A minibinder for DNA-directed RNA polymerase subunit beta

The starting design was a 93-residue minibinder that laid its third and fourth helices, and the loop between them, against a helical segment of DNA-directed RNA polymerase subunit beta from Gammaproteobacteria.

Target sequence: MQLKQAKKDLSEELQILEAGLFSRIRAVLVAGGVEAEKLDKLPRDRWLELGLTDEEKQNQLEQLAEQYDELKHEFEKKLEAKRRKITQGDDLAPGRAEDC

Starting binder: SSAEIKRKVKELKKVYRESGLENDEEPDEGTELKILRMMVDILEDEFGIPFKDVDYNDPKSIRKALIKALSNFVDKDHPEVLAYLAYLTIKIA

A model of the two together, with the target as the first chain:
């Protein structure tokens, strides 16, 4: 119902914001000396595994990786909170371990 | 400027902490709008991102504009600020 649409909208929003975050990661990697052509040949989840010798850019990369983890963690918290609202509506009668 | 970005982000973090959102509490609608408007101010005034056709009395309109801005904009000096604003955009959802 409304909660299902909110979860779908939230997932779409996360996908959009992840794309933006990875664009920033890409820009830091390129500024740090990684060739754009190399990045285009890698899955983007491997981009965070690349190391940079430029200390400032490496610090920025590590900060972005941490912020990516925080973004995903917050998304999962929001998703779990919405799932609990659905489950609470479904679980009103029993209240016991119905599902593992 | 970098100093002005830091000042505005610090003020945003203060409002965020006072809102109860850090503790997963639901802020009132006025506080929600205030945070969203502060995020727009940072992106518009300090990062130069235009915000046109936004209904600043509608949190959904502001969030939609923020998501668009944060999906497409790259700043080489302050990418961590943009990532923080992306986090807050999800937090307020």

Binder residues I67, L70, A86, T89 and I90 gathered around target L17, while L70, F73, V74, P79 and L82 met target R24. Salt bridges joined binder R63, D24 and K91 to target E13, K77 and E74, respectively. All structures and effects on binding were computed with a model, not measured. Each step altered the parent sequence, meaning the best binder so far.

Step 1 introduced F73A in the connecting loop, and the modelled interface improved. Both residues hydrogen-bonded to target R24 through the backbone, which needs no aromatic ring. Binder S71 and V74 lost their packing against target I16 and R24, so the contacts did not explain the gain. A73 was carried forward.

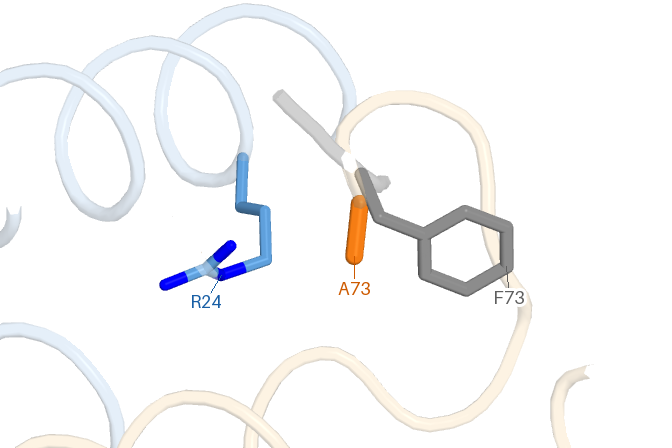
F73A beside target R24, with the old side chain in gray, the new one in orange and target residues in blue. Throughout, dashed lines are the polar contacts of just the one model drawn; the text goes by what most predictions agree on, which may be fewer bonds.

Step 2, A83I in helix 4, was predicted to destabilize the complex. Alanine had touched target Q67, and isoleucine also reached target L21 and L64. Added hydrophobic contact often helps, but this branched side chain may have fitted the space poorly. A83 stayed.

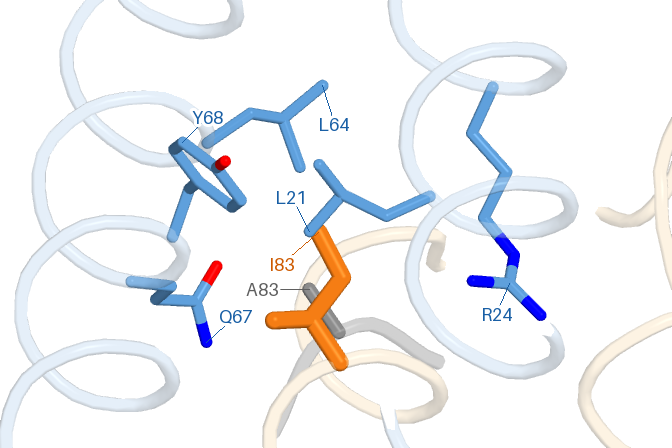
A83I with target L21, R24, L64, Q67 and Y68.

In step 3, D24E in a loop accompanied P79K in helix 4, and the modelled interface deteriorated. Glutamate kept the salt bridge to target K77. Lysine exchanged proline's contact with target Q60 for V28 and remained against target R24, where a second positive charge may have been unwelcome. Neither change was kept.

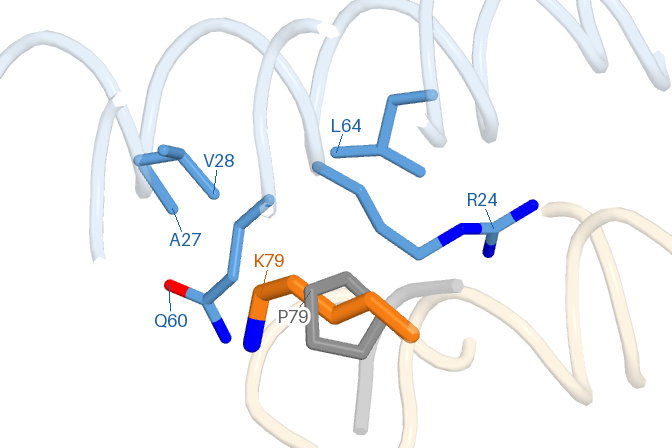
P79K with target R24, A27, V28, Q60 and L64.

Step 4 paired L70F in helix 3 with L82D in helix 4 and was predicted to destabilize the complex severely. The leucines had rested against target L17 and R24, respectively, and the variant could not be placed reliably. Crowding by the ring or loss of nonpolar surface could have contributed. Both leucines remained.

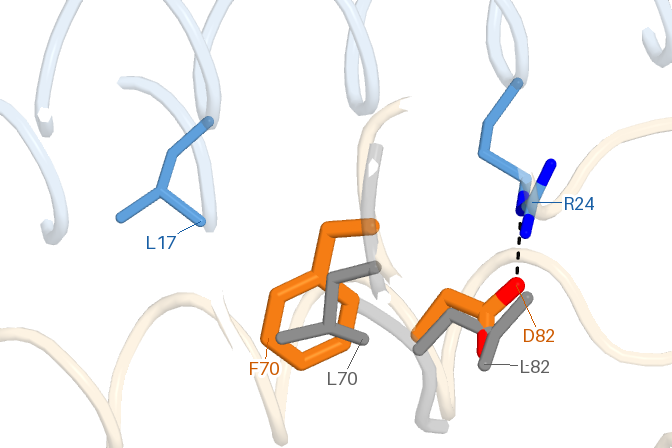
L70F and L82D with target L17 and R24.

With E80D and A86L, both in helix 4, the modelled interface deteriorated sharply in step 5. E80 had contacted target Q63 and Q67, and A86 had faced target L17. No dependable structure emerged, although aspartate's shorter reach and leucine's bulk were plausible liabilities. The pair was discarded.

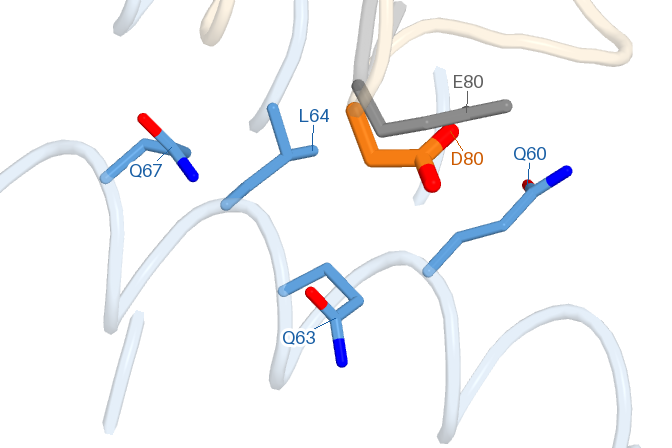
E80D with target Q60, Q63, L64 and Q67.

Step 6 combined E80A and L82H, which were predicted to destabilize the complex. Alanine only grazed target Q63 and Q67, and binder P79 lost target Q60. Histidine kept leucine's packing against target R24 and added a hydrogen bond, apparently too little compensation for the losses. The parent sequence stood.

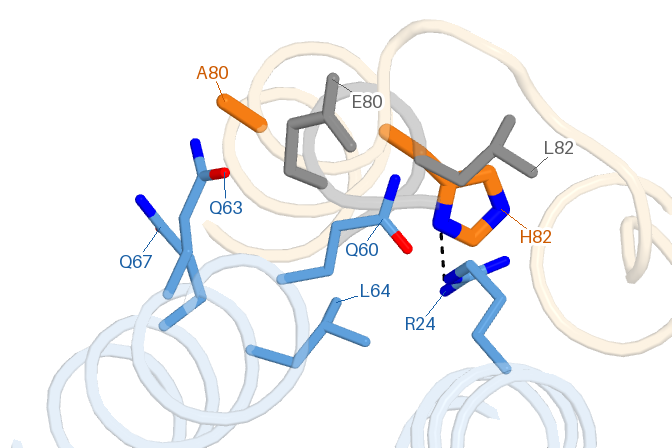
E80A and L82H with target R24, Q60, Q63, L64 and Q67.

Step 7 made R63K in helix 3 and the reversion A73F, and the modelled interface deteriorated greatly. Binder R63 had paired with target E13 and A73 had bonded to target R24, but the variant's placement was uncertain. Since the starting design had accommodated F73, lysine may have been a poor substitute for arginine's longer, forked side chain. Both changes were dropped.

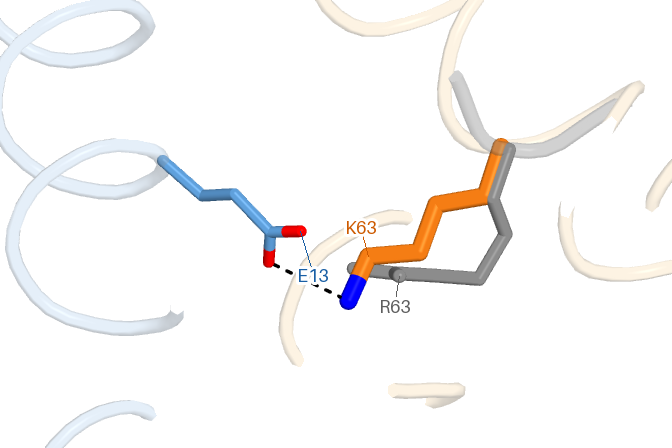
R63K beside target E13.

In step 8, E80P and I90L in helix 4 were predicted to stabilize the complex. Proline, which often suits a helix's first turn, preserved the packing against target Q63 and the backbone bond to Q67. Leucine retained target L71, E74 and F75 but let go of L17, as did binder L70 and A86. New backbone hydrogen bonds linked binder S71 and K76 to target G20 and K57, suggesting that the binder had settled differently. Both changes were adopted, their separate contributions unknown.

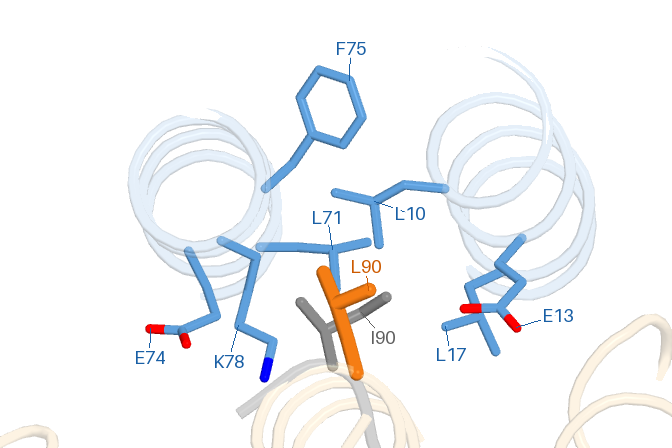
I90L with target L10, E13, L17, L71, E74, F75 and K78.

Step 9 brought A69K in helix 3 and Y87F in helix 4, and the modelled interface improved. Binder position 69 made no lasting target contact in either form. Phenylalanine lay against target E70 and E74 as tyrosine had, suggesting that the hydroxyl was dispensable, and binder L90 gained contact with target K78. Both entered the parent sequence, though neither could be credited alone.

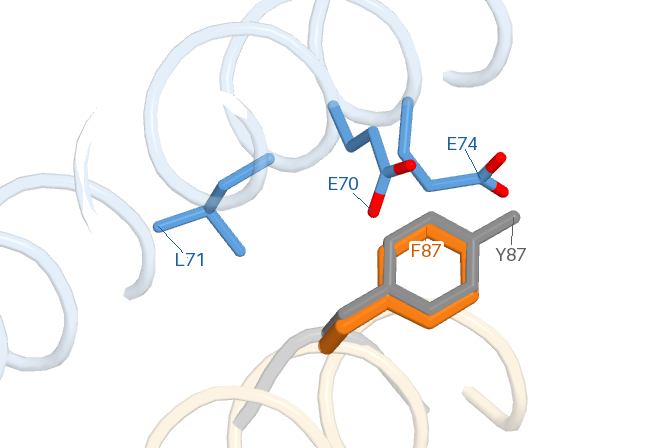
Y87F with target E70, L71 and E74.

R63Q and P80K, in step 10, were predicted to destabilize the complex strongly. The model found no trustworthy arrangement. Neutral glutamine could not reproduce the salt bridge to target E13, and lysine removed proline's rigidity beside target Q63 and Q67, so either might have mattered. Neither was retained.

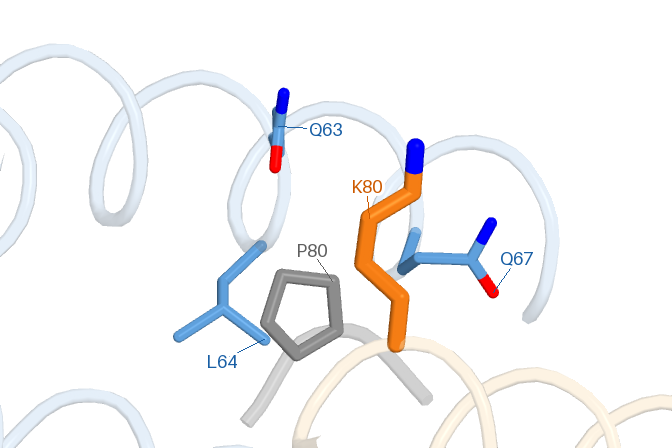
P80K with target Q63, L64 and Q67.

Step 11 tested L82V alone, and the modelled interface deteriorated sharply. Valine still touched target R24, but binder V74, K76 and L90 lost contacts with target R24, K57 and K78, respectively. A shorter side chain that branches next to the backbone may have shifted the helix, with effects well beyond its own site. Leucine stayed.

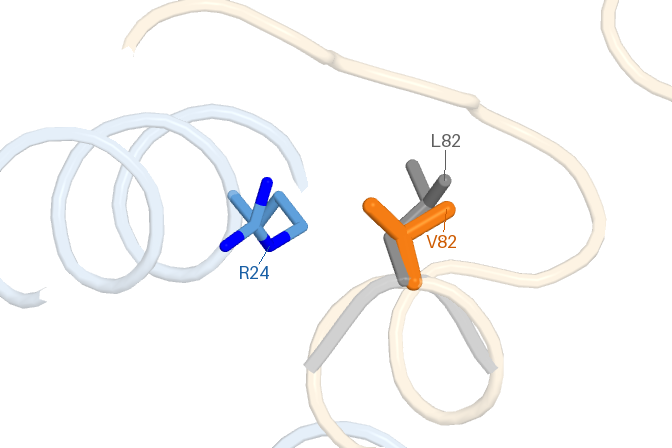
L82V beside target R24.

Step 12 joined V74N in the connecting loop to I92M in helix 4 and was predicted to stabilize the complex. Valine had simply leaned on target S23 and R24. Asparagine kept the arginine contact and hydrogen-bonded to both the side chain and backbone of target S23, a plausible advantage at this polar patch. Methionine brushed target K78, where isoleucine had made no stable contact. Both changes were kept, although binder I67 and L90 lost their packing against target L17 and K78.

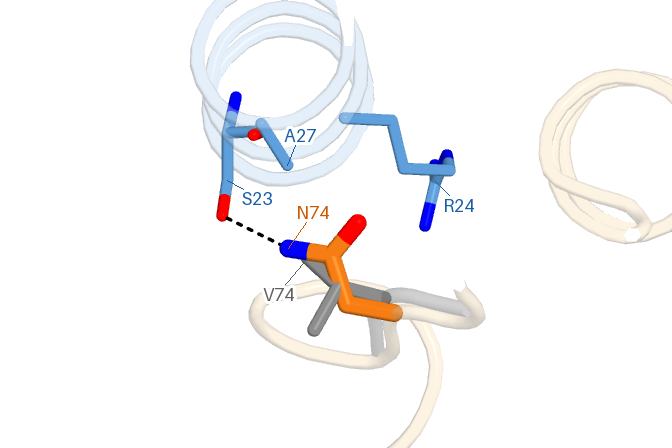
V74N with target S23, R24 and A27.

After A86Y in step 13, the modelled interface deteriorated severely. Alanine had made only glancing contact with target L17 and L71, and with tyrosine the binder had no reliable placement. The gap beside the alanine was probably too small for a ring, and A86 remained.

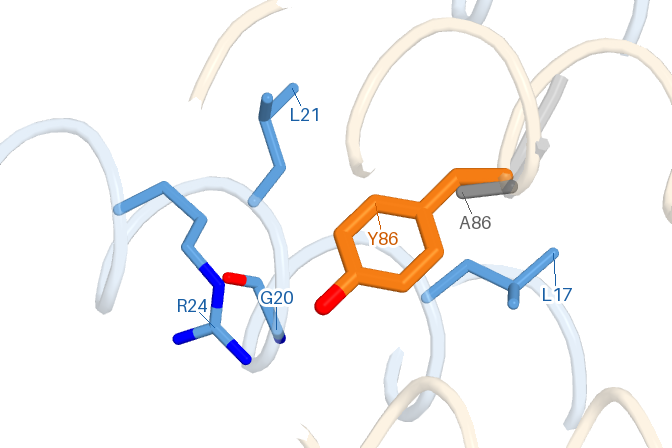
A86Y with target L17, G20, L21 and R24.

Step 14, L82I with A93F at the binder's C terminus, was predicted to destabilize the complex greatly. Isoleucine still met target R24. Alanine had contacted target K78, while phenylalanine also spread over target D9, L10, E13 and K82. That mostly charged patch may have suited a ring poorly, and isoleucine shares the branching of the valine in step 11. The pair was set aside.

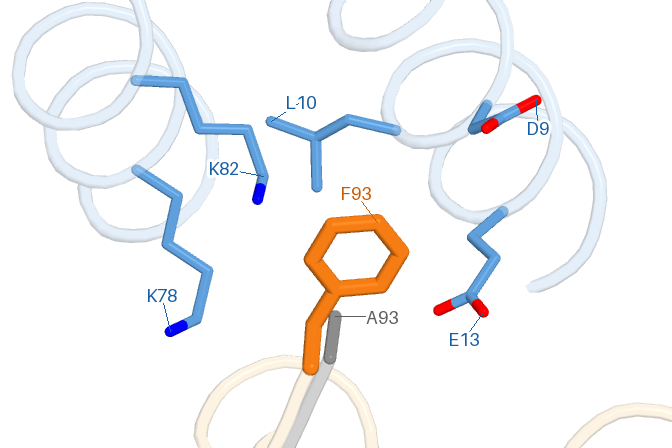
A93F with target D9, L10, E13, K78 and K82.

In step 15, K91M altered helix 4, and the modelled interface deteriorated. Methionine preserved the packing against target E74 and the backbone bond to K78, but gave up the salt bridge to E74. That attraction apparently outweighed lysine's repulsion from nearby target K77. K91 was retained.

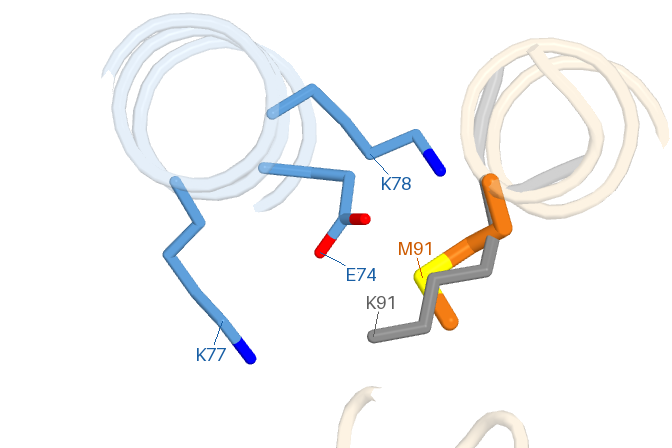
K91M with target E74, K77 and K78.

Step 16 combined L70Y with L82V, and a large destabilization was predicted. Tyrosine reached target L17, valine stayed against target R24, and binder D75 gained a salt bridge to that arginine. However, binder S71, A73 and N74 lost hydrogen bonds to target G20, R24 and S23. L82V had already been costly alone, so tyrosine's share was unclear. Both were rejected.

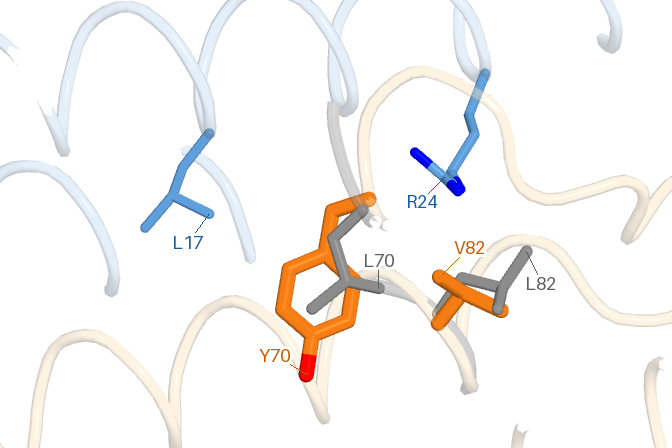
L70Y and L82V with target L17 and R24.

With P79V and L90Y in step 17, the modelled interface deteriorated greatly. Valine traded target Q60 for R24. Tyrosine hydrogen-bonded to the backbone of target L10 and added contacts with target E13, L14, L17 and K78, while binder P80 lost its bond to target Q67. The bulky ring or the missing proline may have displaced helix 4. The parent sequence was unchanged.

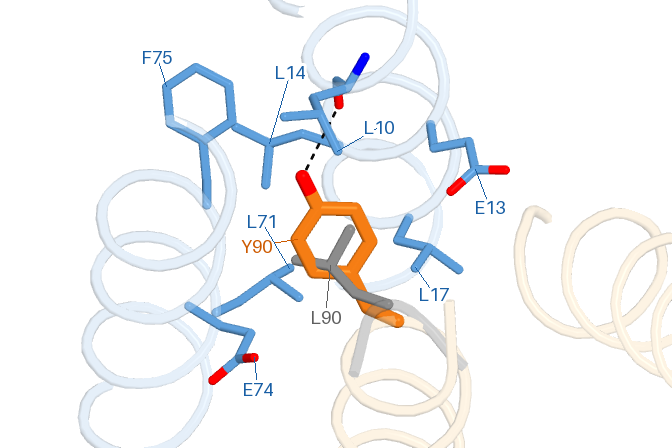
L90Y with target L10, E13, L14, L17, L71, E74 and F75.

Step 18, I67R in helix 3 with A73L in the loop, was predicted to destabilize the complex strongly. Arginine gained a salt bridge to target E13 but surrendered isoleucine's contact with target I16. Leucine kept the backbone bond to target R24, while binder S71 and P79 lost target G20 and L64. The new charge pair seemingly could not repay those losses, and neither change survived.

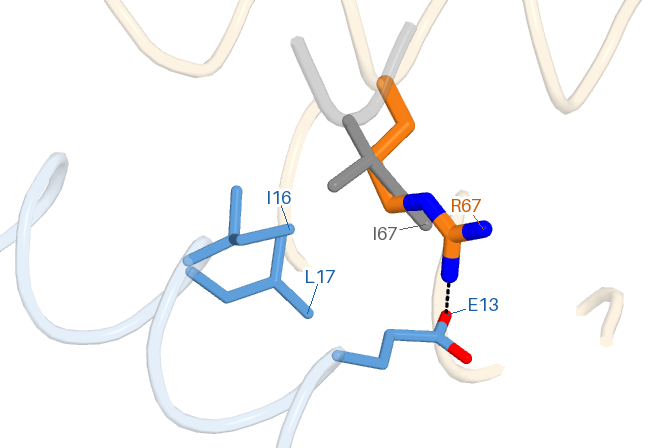
I67R with target E13, I16 and L17.

Step 19 introduced L70N and P80L, and the modelled interface deteriorated severely. Binder L70 had bonded through its backbone to target R24, and P80 had met target Q63 and Q67. Without a credible structure the cause stayed open, though both changes might have unsettled the helix ends flanking the loop. They were not adopted.

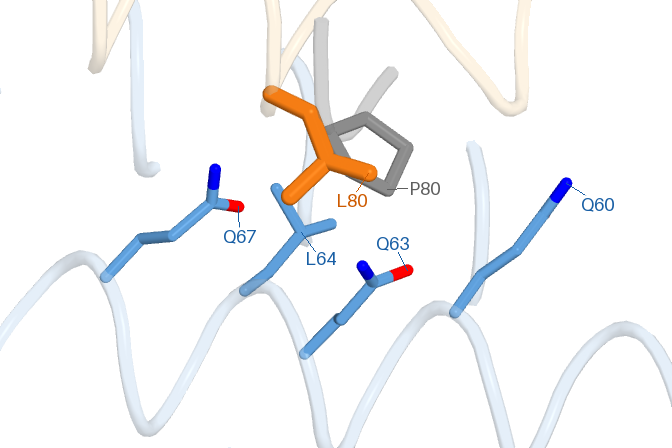
P80L laid onto the parent sequence's pose, with target Q60, Q63, L64 and Q67.

The best design was the one from step 12, carrying A69K, F73A, V74N, E80P, Y87F, I90L and I92M. Its interface was modelled with confidence and predicted to be far better than the starting one.

Final binder: SSAEIKRKVKELKKVYRESGLENDEEPDEGTELKILRMMVDILEDEFGIPFKDVDYNDPKSIRKALIKKLSNANDKDHPPVLAYLAFLTLKMA

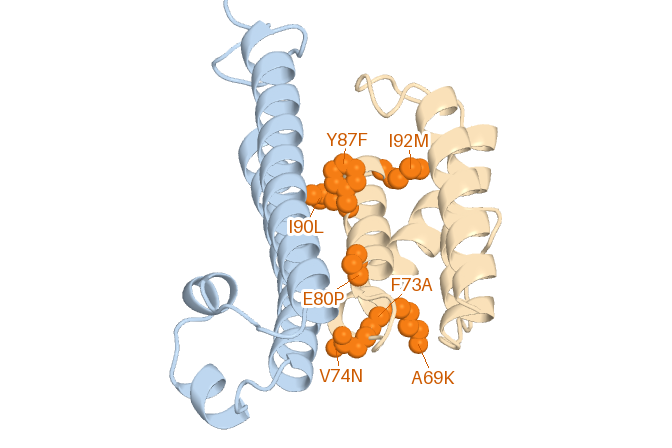
The final complex, with the target in pale blue, the binder in pale orange and side chains that differ from the start as orange spheres.

The predictions favored a binder that met target G20, S23 and R24 with hydrogen bonds, using the backbone at binder positions 70, 71 and 73, with a small side chain at 73 and asparagine at 74. Along helix 4 they favored prolines at 79 and 80, leucine at 82 against target R24, alanines at 83 and 86, phenylalanine at 87 over target E70 and E74, and leucine at 90 among target L10, L71 and F75. Binder I67 covered target I16, while positively charged R63 and K91 paired with target E13 and E74. Several of these preferences rested on paired changes. The clearest things to avoid, each tested alone, were bulk at binder positions 83 and 86, valine at 82 and loss of the charge at 91. Larger side chains repeatedly added contacts without improving the modelled interface.